# Shaping an antibody against a VVA1548 family protein

The target is a CRISPR-associated protein of the VVA1548 family from Gammaproteobacteria.

Target sequence, whose residues carry no prefix: MTVYLVSRHQGAVEWMNHMGHQYDLHLTHLDSDNKLLAGDTVVGSLPINLVADLTERGVHYLHLSLYIPEHLRGIELSAEQLSQLYAKLEPYRVQRC

Starting antibody Fv, numbered sequentially along its heavy (H:) and light (L:) chains: VH: QVQLQESGPGLVKPSETLSLTCTVSGFPISGNLLHWVRQAPGKGLEWLGVIYFSELTYYNTPFTSRLTISVDTSKNQFSLKLSSVTAADTAVYYCARLGFSFKTHWGQGTLVTVSS VL: EIVLTQSPDFQSVTPKEKVTITCRASQSVDYRLHWYQQKPDQSPKLLIKHASELVSGIPSRFSGSGSGTDFTLTINSLEAEDAATYYCQQTGNSEYTFGQGTKLEIK

All structures and binding outcomes here are computed predictions, and none has been measured.

## The target's N-terminus, strands and G20 to D24 loop

Problem: True or false: the mutant with Y to I at position H:52, in CDR-H2, binds less tightly than the starting design.

Solution: False; predicted binding is roughly equal. The tyrosine lies against V3, T41 and L62, whereas isoleucine reaches M1. H:L33 takes over the contact with V3, which may compensate. Only improvements are carried forward, so the starting design stays.

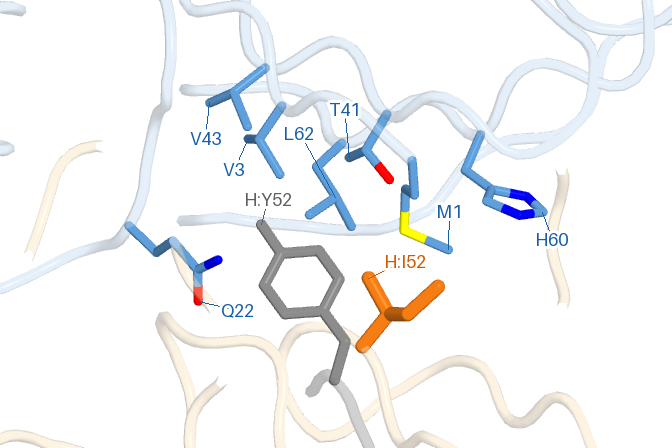
Y to I at position H:52 near M1, V3, T41 and L62, with the old side chain gray, the new one orange and target residues blue. Each close-up shows one of several predicted models, with close polar atoms joined by dashes; only those that persist from model to model count as bonds in the text.

Problem: Does F to H at position H:100, in CDR-H3, disrupt association with the target?

Solution: No, modelled association is essentially unaffected. Both residues hydrogen-bond to D24 through their backbone, which needs no particular ring.

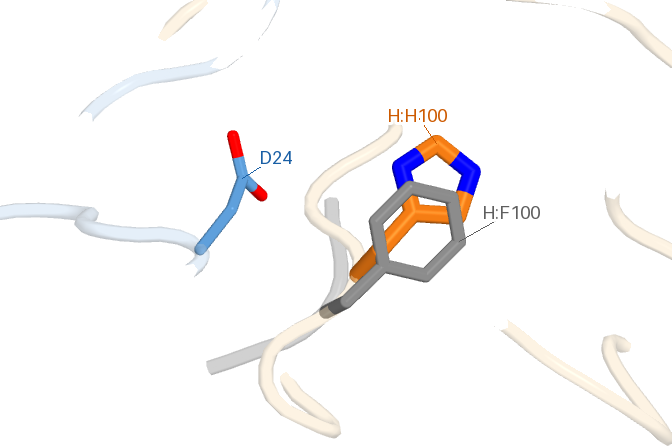
F to H at position H:100, beside D24.

Problem: Does N to E at position H:32, in CDR-H1, reduce affinity?

Solution: Yes, predicted affinity falls sharply. The asparagine hydrogen-bonds to the G20 backbone and rests against Q22, while the mutant cannot be placed reliably. Glutamate is longer, charged and unable to donate a side-chain hydrogen bond, any of which could matter.

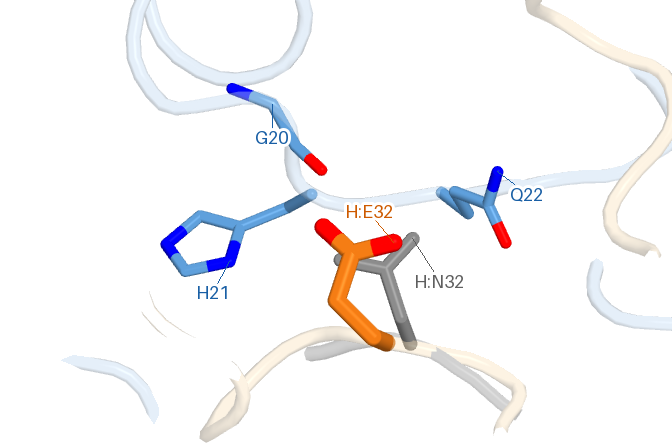
N to E at position H:32, with G20, H21 and Q22.

Problem: Do T to L at position L:91 and S to D at position L:94, both in CDR-L3, weaken or strengthen binding?

Solution: They weaken it in the prediction. Position L:91 loses its main-chain hydrogen bond with M1, and L:94 goes from grazing M1 to grazing A38 and G39. This pair alone cannot show which change is responsible.

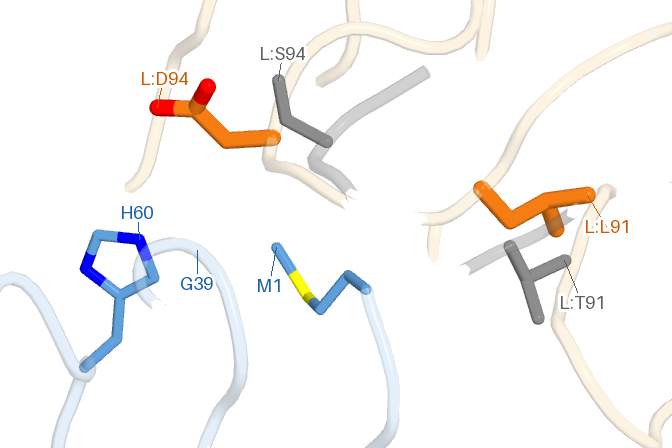
T to L at position L:91 and S to D at position L:94, with M1, G39 and H60.

## The heavy chain around Q22 and H60

Problem: True or false: L to D at position H:33, in CDR-H1, loosens binding.

Solution: True, predicted binding is far weaker. Leucine nestles against M1 and Q22 while its backbone bonds to Q22. The mutant has no dependable bound structure, perhaps because burying a charge there is costly.

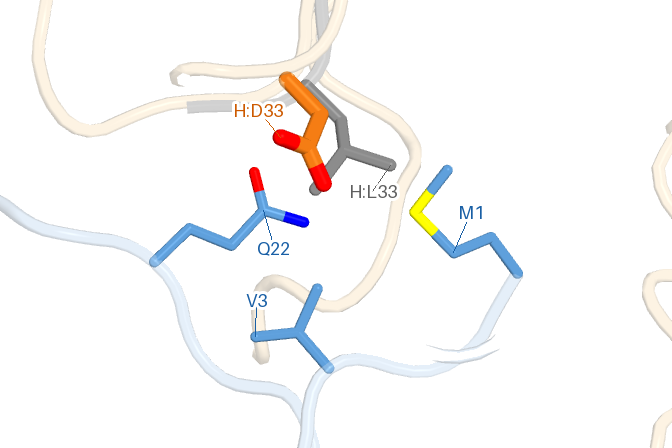
L to D at position H:33, laid onto the earlier design's pose, with M1, V3 and Q22.

Problem: Does L to Y at position H:98, in CDR-H3, disrupt association?

Solution: Yes, modelled association is severely disrupted. Leucine bonds to Q22 only through its backbone, and the mutant's placement is uncertain, so the contacts offer little explanation. A bulky ring might distort the antibody's own loop.

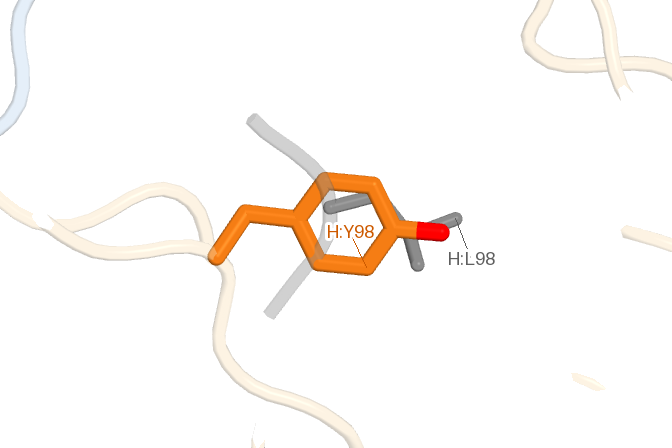
L to Y at position H:98, with no target residue near enough to draw.

Problem: Does N to D at position H:32 reduce affinity?

Solution: Yes, computed affinity drops steeply, and no trustworthy complex emerges. Aspartate matches asparagine in size, so length alone cannot explain the earlier glutamate result. The site beside the G20 backbone probably needs a neutral hydrogen-bond donor.

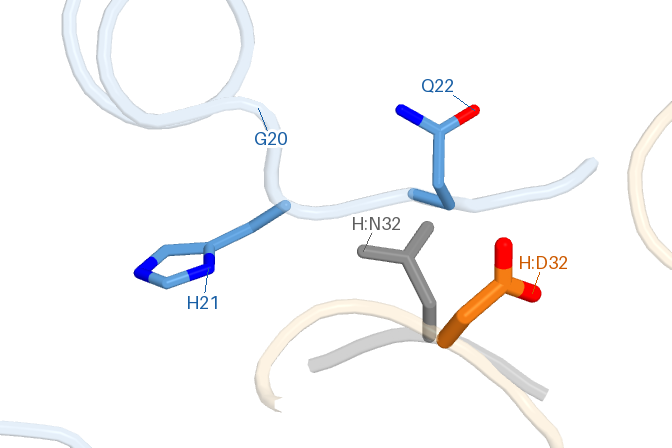
N to D at position H:32, with G20, H21 and Q22.

Problem: Does L to N at position H:56, in CDR-H2, weaken or strengthen binding?

Solution: Neither; predicted binding is steady. Asparagine keeps the contact with H60 and adds M1. New packing may offset hydrogen bonds lost elsewhere, including that between H:Y58 and H60.

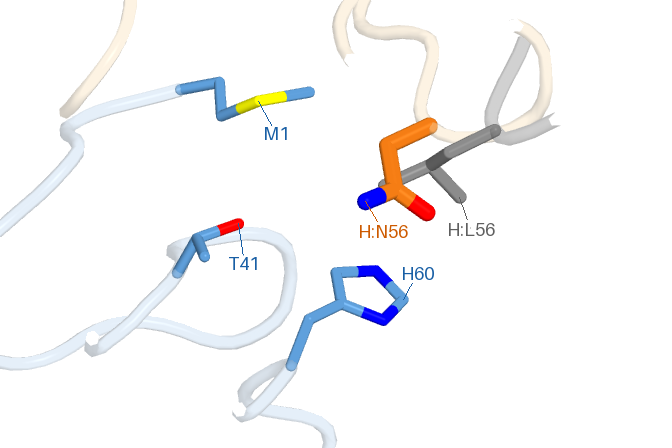
L to N at position H:56, with M1, T41 and H60.

Problem: True or false: G to N at position H:31, in CDR-H1, makes binding less tight.

Solution: False; modelled binding is about the same. The main-chain bond with Q22 survives, and the new side chain meets H21 and L89. However, H:F53 leaves L89 and H:S30 loses its bond to H21, so the effects may cancel.

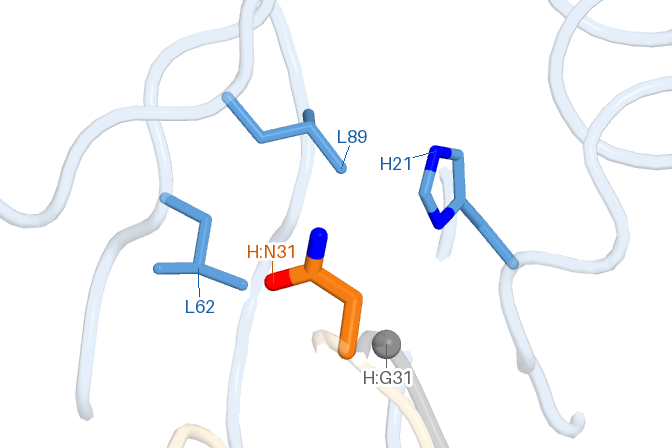
G to N at position H:31, with H21, L62 and L89.

## The third loop of each chain

Problem: Does T to Y at position L:91 disrupt association?

Solution: No, predicted association is much the same. Tyrosine only brushes M1 and T2, giving up the main-chain bond with M1, and L:R32 loses its bond to T2. The M1 bond thus looks dispensable, and its loss is unlikely to explain the earlier CDR-L3 pair by itself.

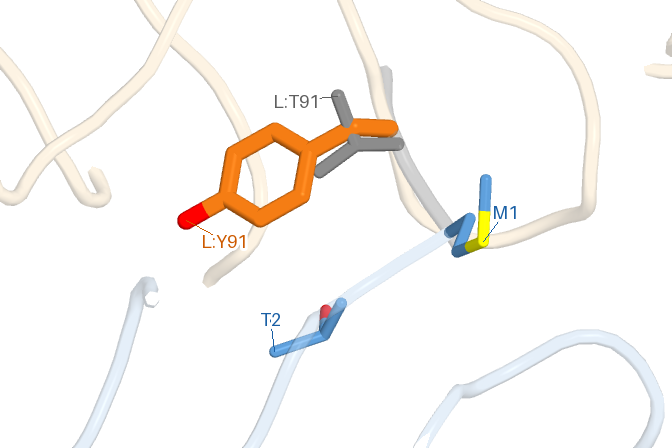
T to Y at position L:91, with M1 and T2.

Problem: Do L to T at position H:56 and G to T at position H:99, in CDR-H3, reduce affinity?

Solution: Yes, affinity is expected to decrease. H:T56 still touches H60. Where glycine skimmed Q22 and D24, H:T99 presses on Q22 and bonds to the Y23 backbone, but H:F102 loses Q22 and H:F53 loses L89. New contacts need not mean a better fit, though neither change is isolated here.

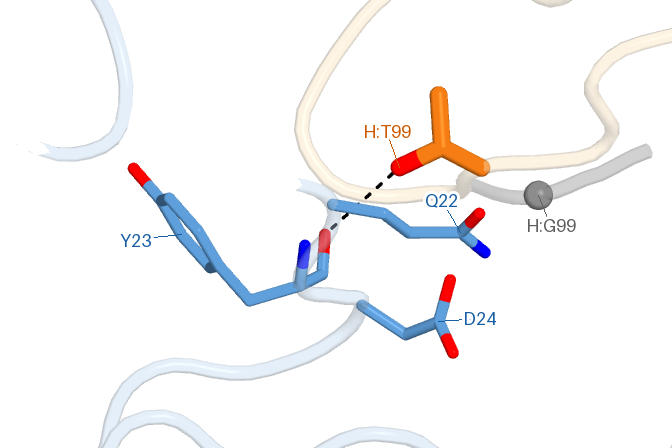
G to T at position H:99, with Q22, Y23 and D24.

Problem: Does G to N at position H:99 weaken or strengthen binding?

Solution: It weakens predicted binding. Asparagine settles against Q22, while H:F102 loses that contact and H:F100 loses its backbone bond to D24. Both mutants with a side chain here fare worse, suggesting that the loop needs glycine's small size or flexibility.

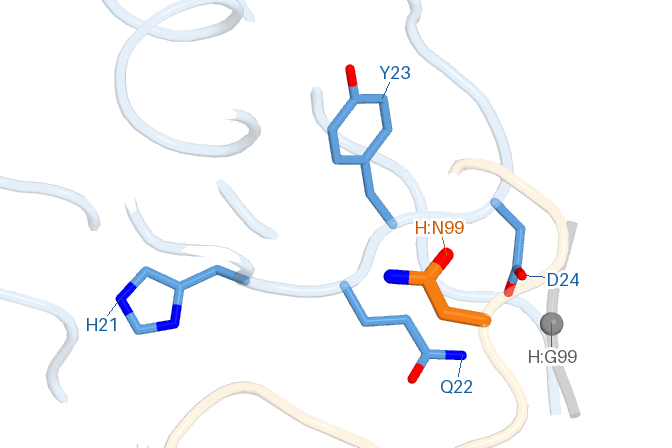
G to N at position H:99, with H21, Q22, Y23 and D24.

Problem: True or false: the mutant with F to N at position H:102, in CDR-H3, binds less tightly than the best design so far.

Solution: False; it is predicted to bind more tightly, and it replaces the starting design as the best design so far. Phenylalanine covers G20, H21 and Q22, whereas asparagine makes no lasting target contact, and H:K103 now reaches Q22. The contacts do not readily explain the gain, although removing the ring may relieve crowding.

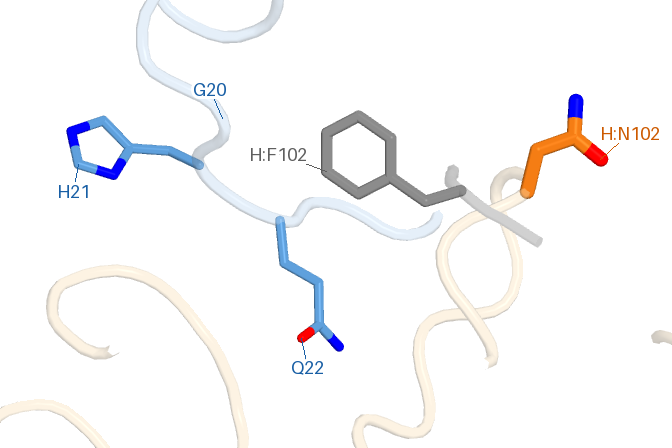
F to N at position H:102, with G20, H21 and Q22.

Problem: Does adding R to L at position H:97, at the base of CDR-H3, disrupt association?

Solution: Yes, modelled association suffers, and arginine stays. It touches G20 and Q22 only lightly, and leucine has no stable target contact. Although H:N102 gains contacts, H:P28 leaves G20 and H:K103 leaves Q22, so arginine may help position the surrounding loops.

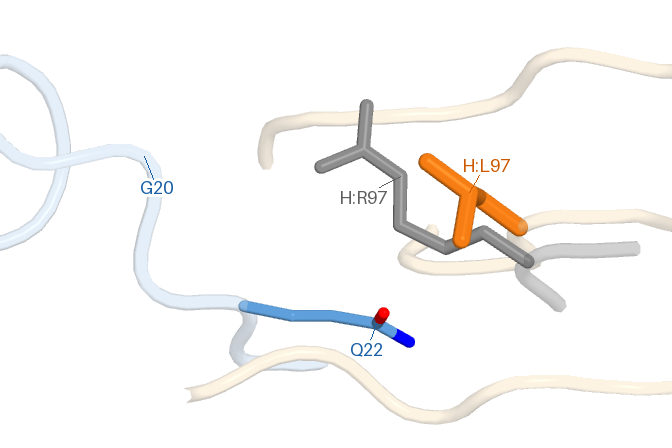
R to L at position H:97, with G20 and Q22.

Problem: Does Y to N at position L:96, in CDR-L3, reduce affinity?

Solution: No, computed affinity seems steady, and the change is not kept. Tyrosine lies against M1 and bonds to its backbone, while asparagine scarcely reaches it. A new contact between L:H50 and L25 may compensate, or this grip on M1 may contribute little.

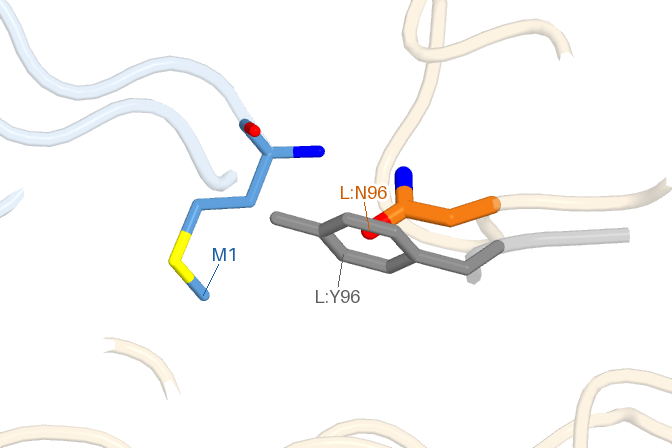
Y to N at position L:96, beside M1.

## The surfaces around L89, Y23 and L37

Problem: Does G to F at position H:31 weaken or strengthen binding?

Solution: It strengthens predicted binding and joins H:N102 in the best design so far. The main-chain bond with Q22 persists, and the ring fits against H21, L62 and L89, while H:Y52 gives up L62. Asparagine here reached H21 and L89 without benefit, so this largely hydrophobic patch seems to reward a larger, nonpolar side chain.

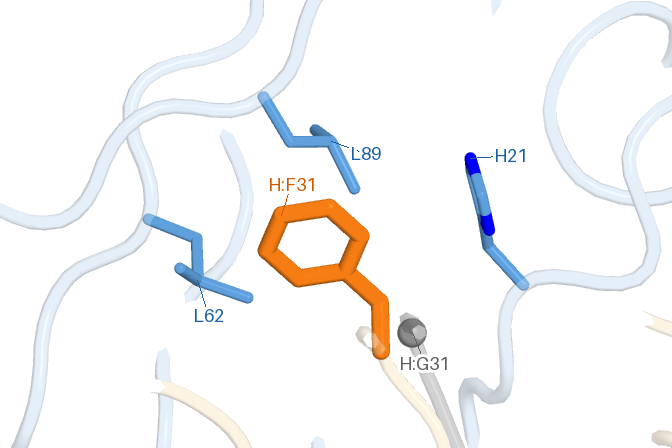
G to F at position H:31, with H21, L62 and L89.

Problem: True or false: combining F to R at position H:100 with S to T at position L:94 loosens binding.

Solution: False; modelled binding is tighter, and both changes are kept. Arginine retains the backbone bond and packing at D24, lies along Y23, and hydrogen-bonds to that residue's backbone and side chain. Its positive charge may also suit the acidic D24. Threonine, with its extra methyl group, makes firmer contact with M1 than serine does. Either change, or both, could supply the gain.

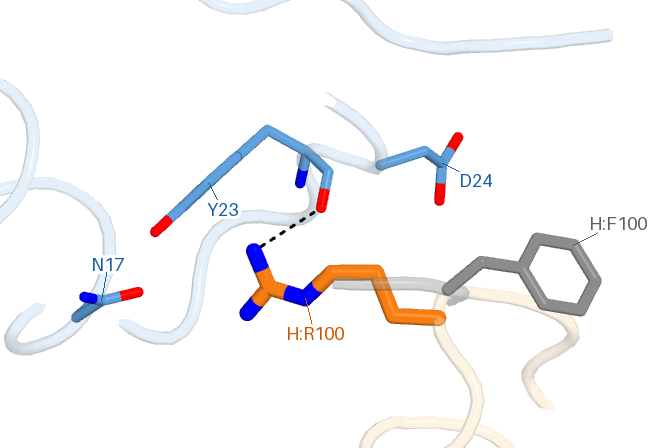
F to R at position H:100, with N17, Y23 and D24.

Problem: Does D to Q at position L:30, in CDR-L1, disrupt association?

Solution: No, predicted association is about the same, and aspartate stays. Its starting salt bridge with K35 has already faded to a glancing contact, so there may be little to lose. Glutamine rests on L37 instead, while H:R100 loses its backbone bond to D24.

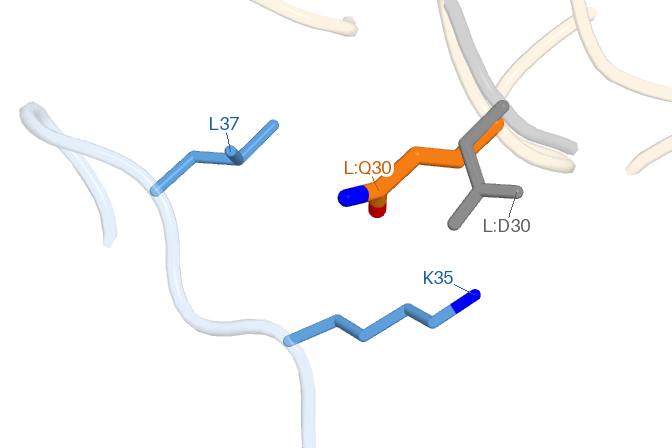
D to Q at position L:30, with K35 and L37.

## The interface as a whole

The best design overall carries G to F at position H:31, F to R at position H:100, F to N at position H:102 and S to T at position L:94. It is predicted to bind far better than the starting design, with a confidently modelled interface.

Final sequence: VH: QVQLQESGPGLVKPSETLSLTCTVSGFPISFNLLHWVRQAPGKGLEWLGVIYFSELTYYNTPFTSRLTISVDTSKNQFSLKLSSVTAADTAVYYCARLGRSNKTHWGQGTLVTVSS VL: EIVLTQSPDFQSVTPKEKVTITCRASQSVDYRLHWYQQKPDQSPKLLIKHASELVSGIPSRFSGSGSGTDFTLTINSLEAEDAATYYCQQTGNTEYTFGQGTKLEIK

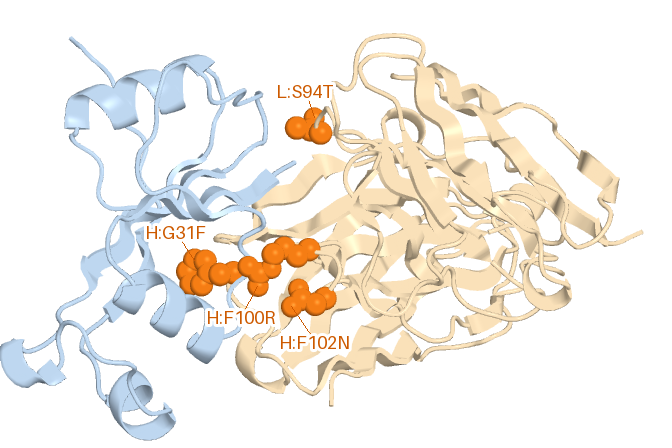
The final complex, with the target pale blue, the binder pale orange and side chains that differ from the start as orange spheres.

The predictions favor a binder whose heavy chain grips the target's G20 to D24 loop and covers the neighboring strands. That means a large hydrophobic ring at H:31 against H21, L62 and L89, a neutral amide at H:32 for the target's backbone, and leucine at H:33 beside Q22. They prefer asparagine to phenylalanine at H:102, and favor arginine at H:100, along Y23 and D24, when paired with threonine at L:94 against M1.

H:Y52, H:F53 and H:Y58 supply aromatic contacts with the strands, and L:R32 forms a salt bridge with D40, though of these only H:52 is varied. Positions H:52, H:56, L:30, L:91 and L:96 each tolerate a replacement without predicted gain. The changes to avoid, by the same predictions, are acidic residues at H:32 or H:33, tyrosine at H:98, a side chain at H:99, leucine in place of H:R97, and leucine at L:91 combined with aspartate at L:94.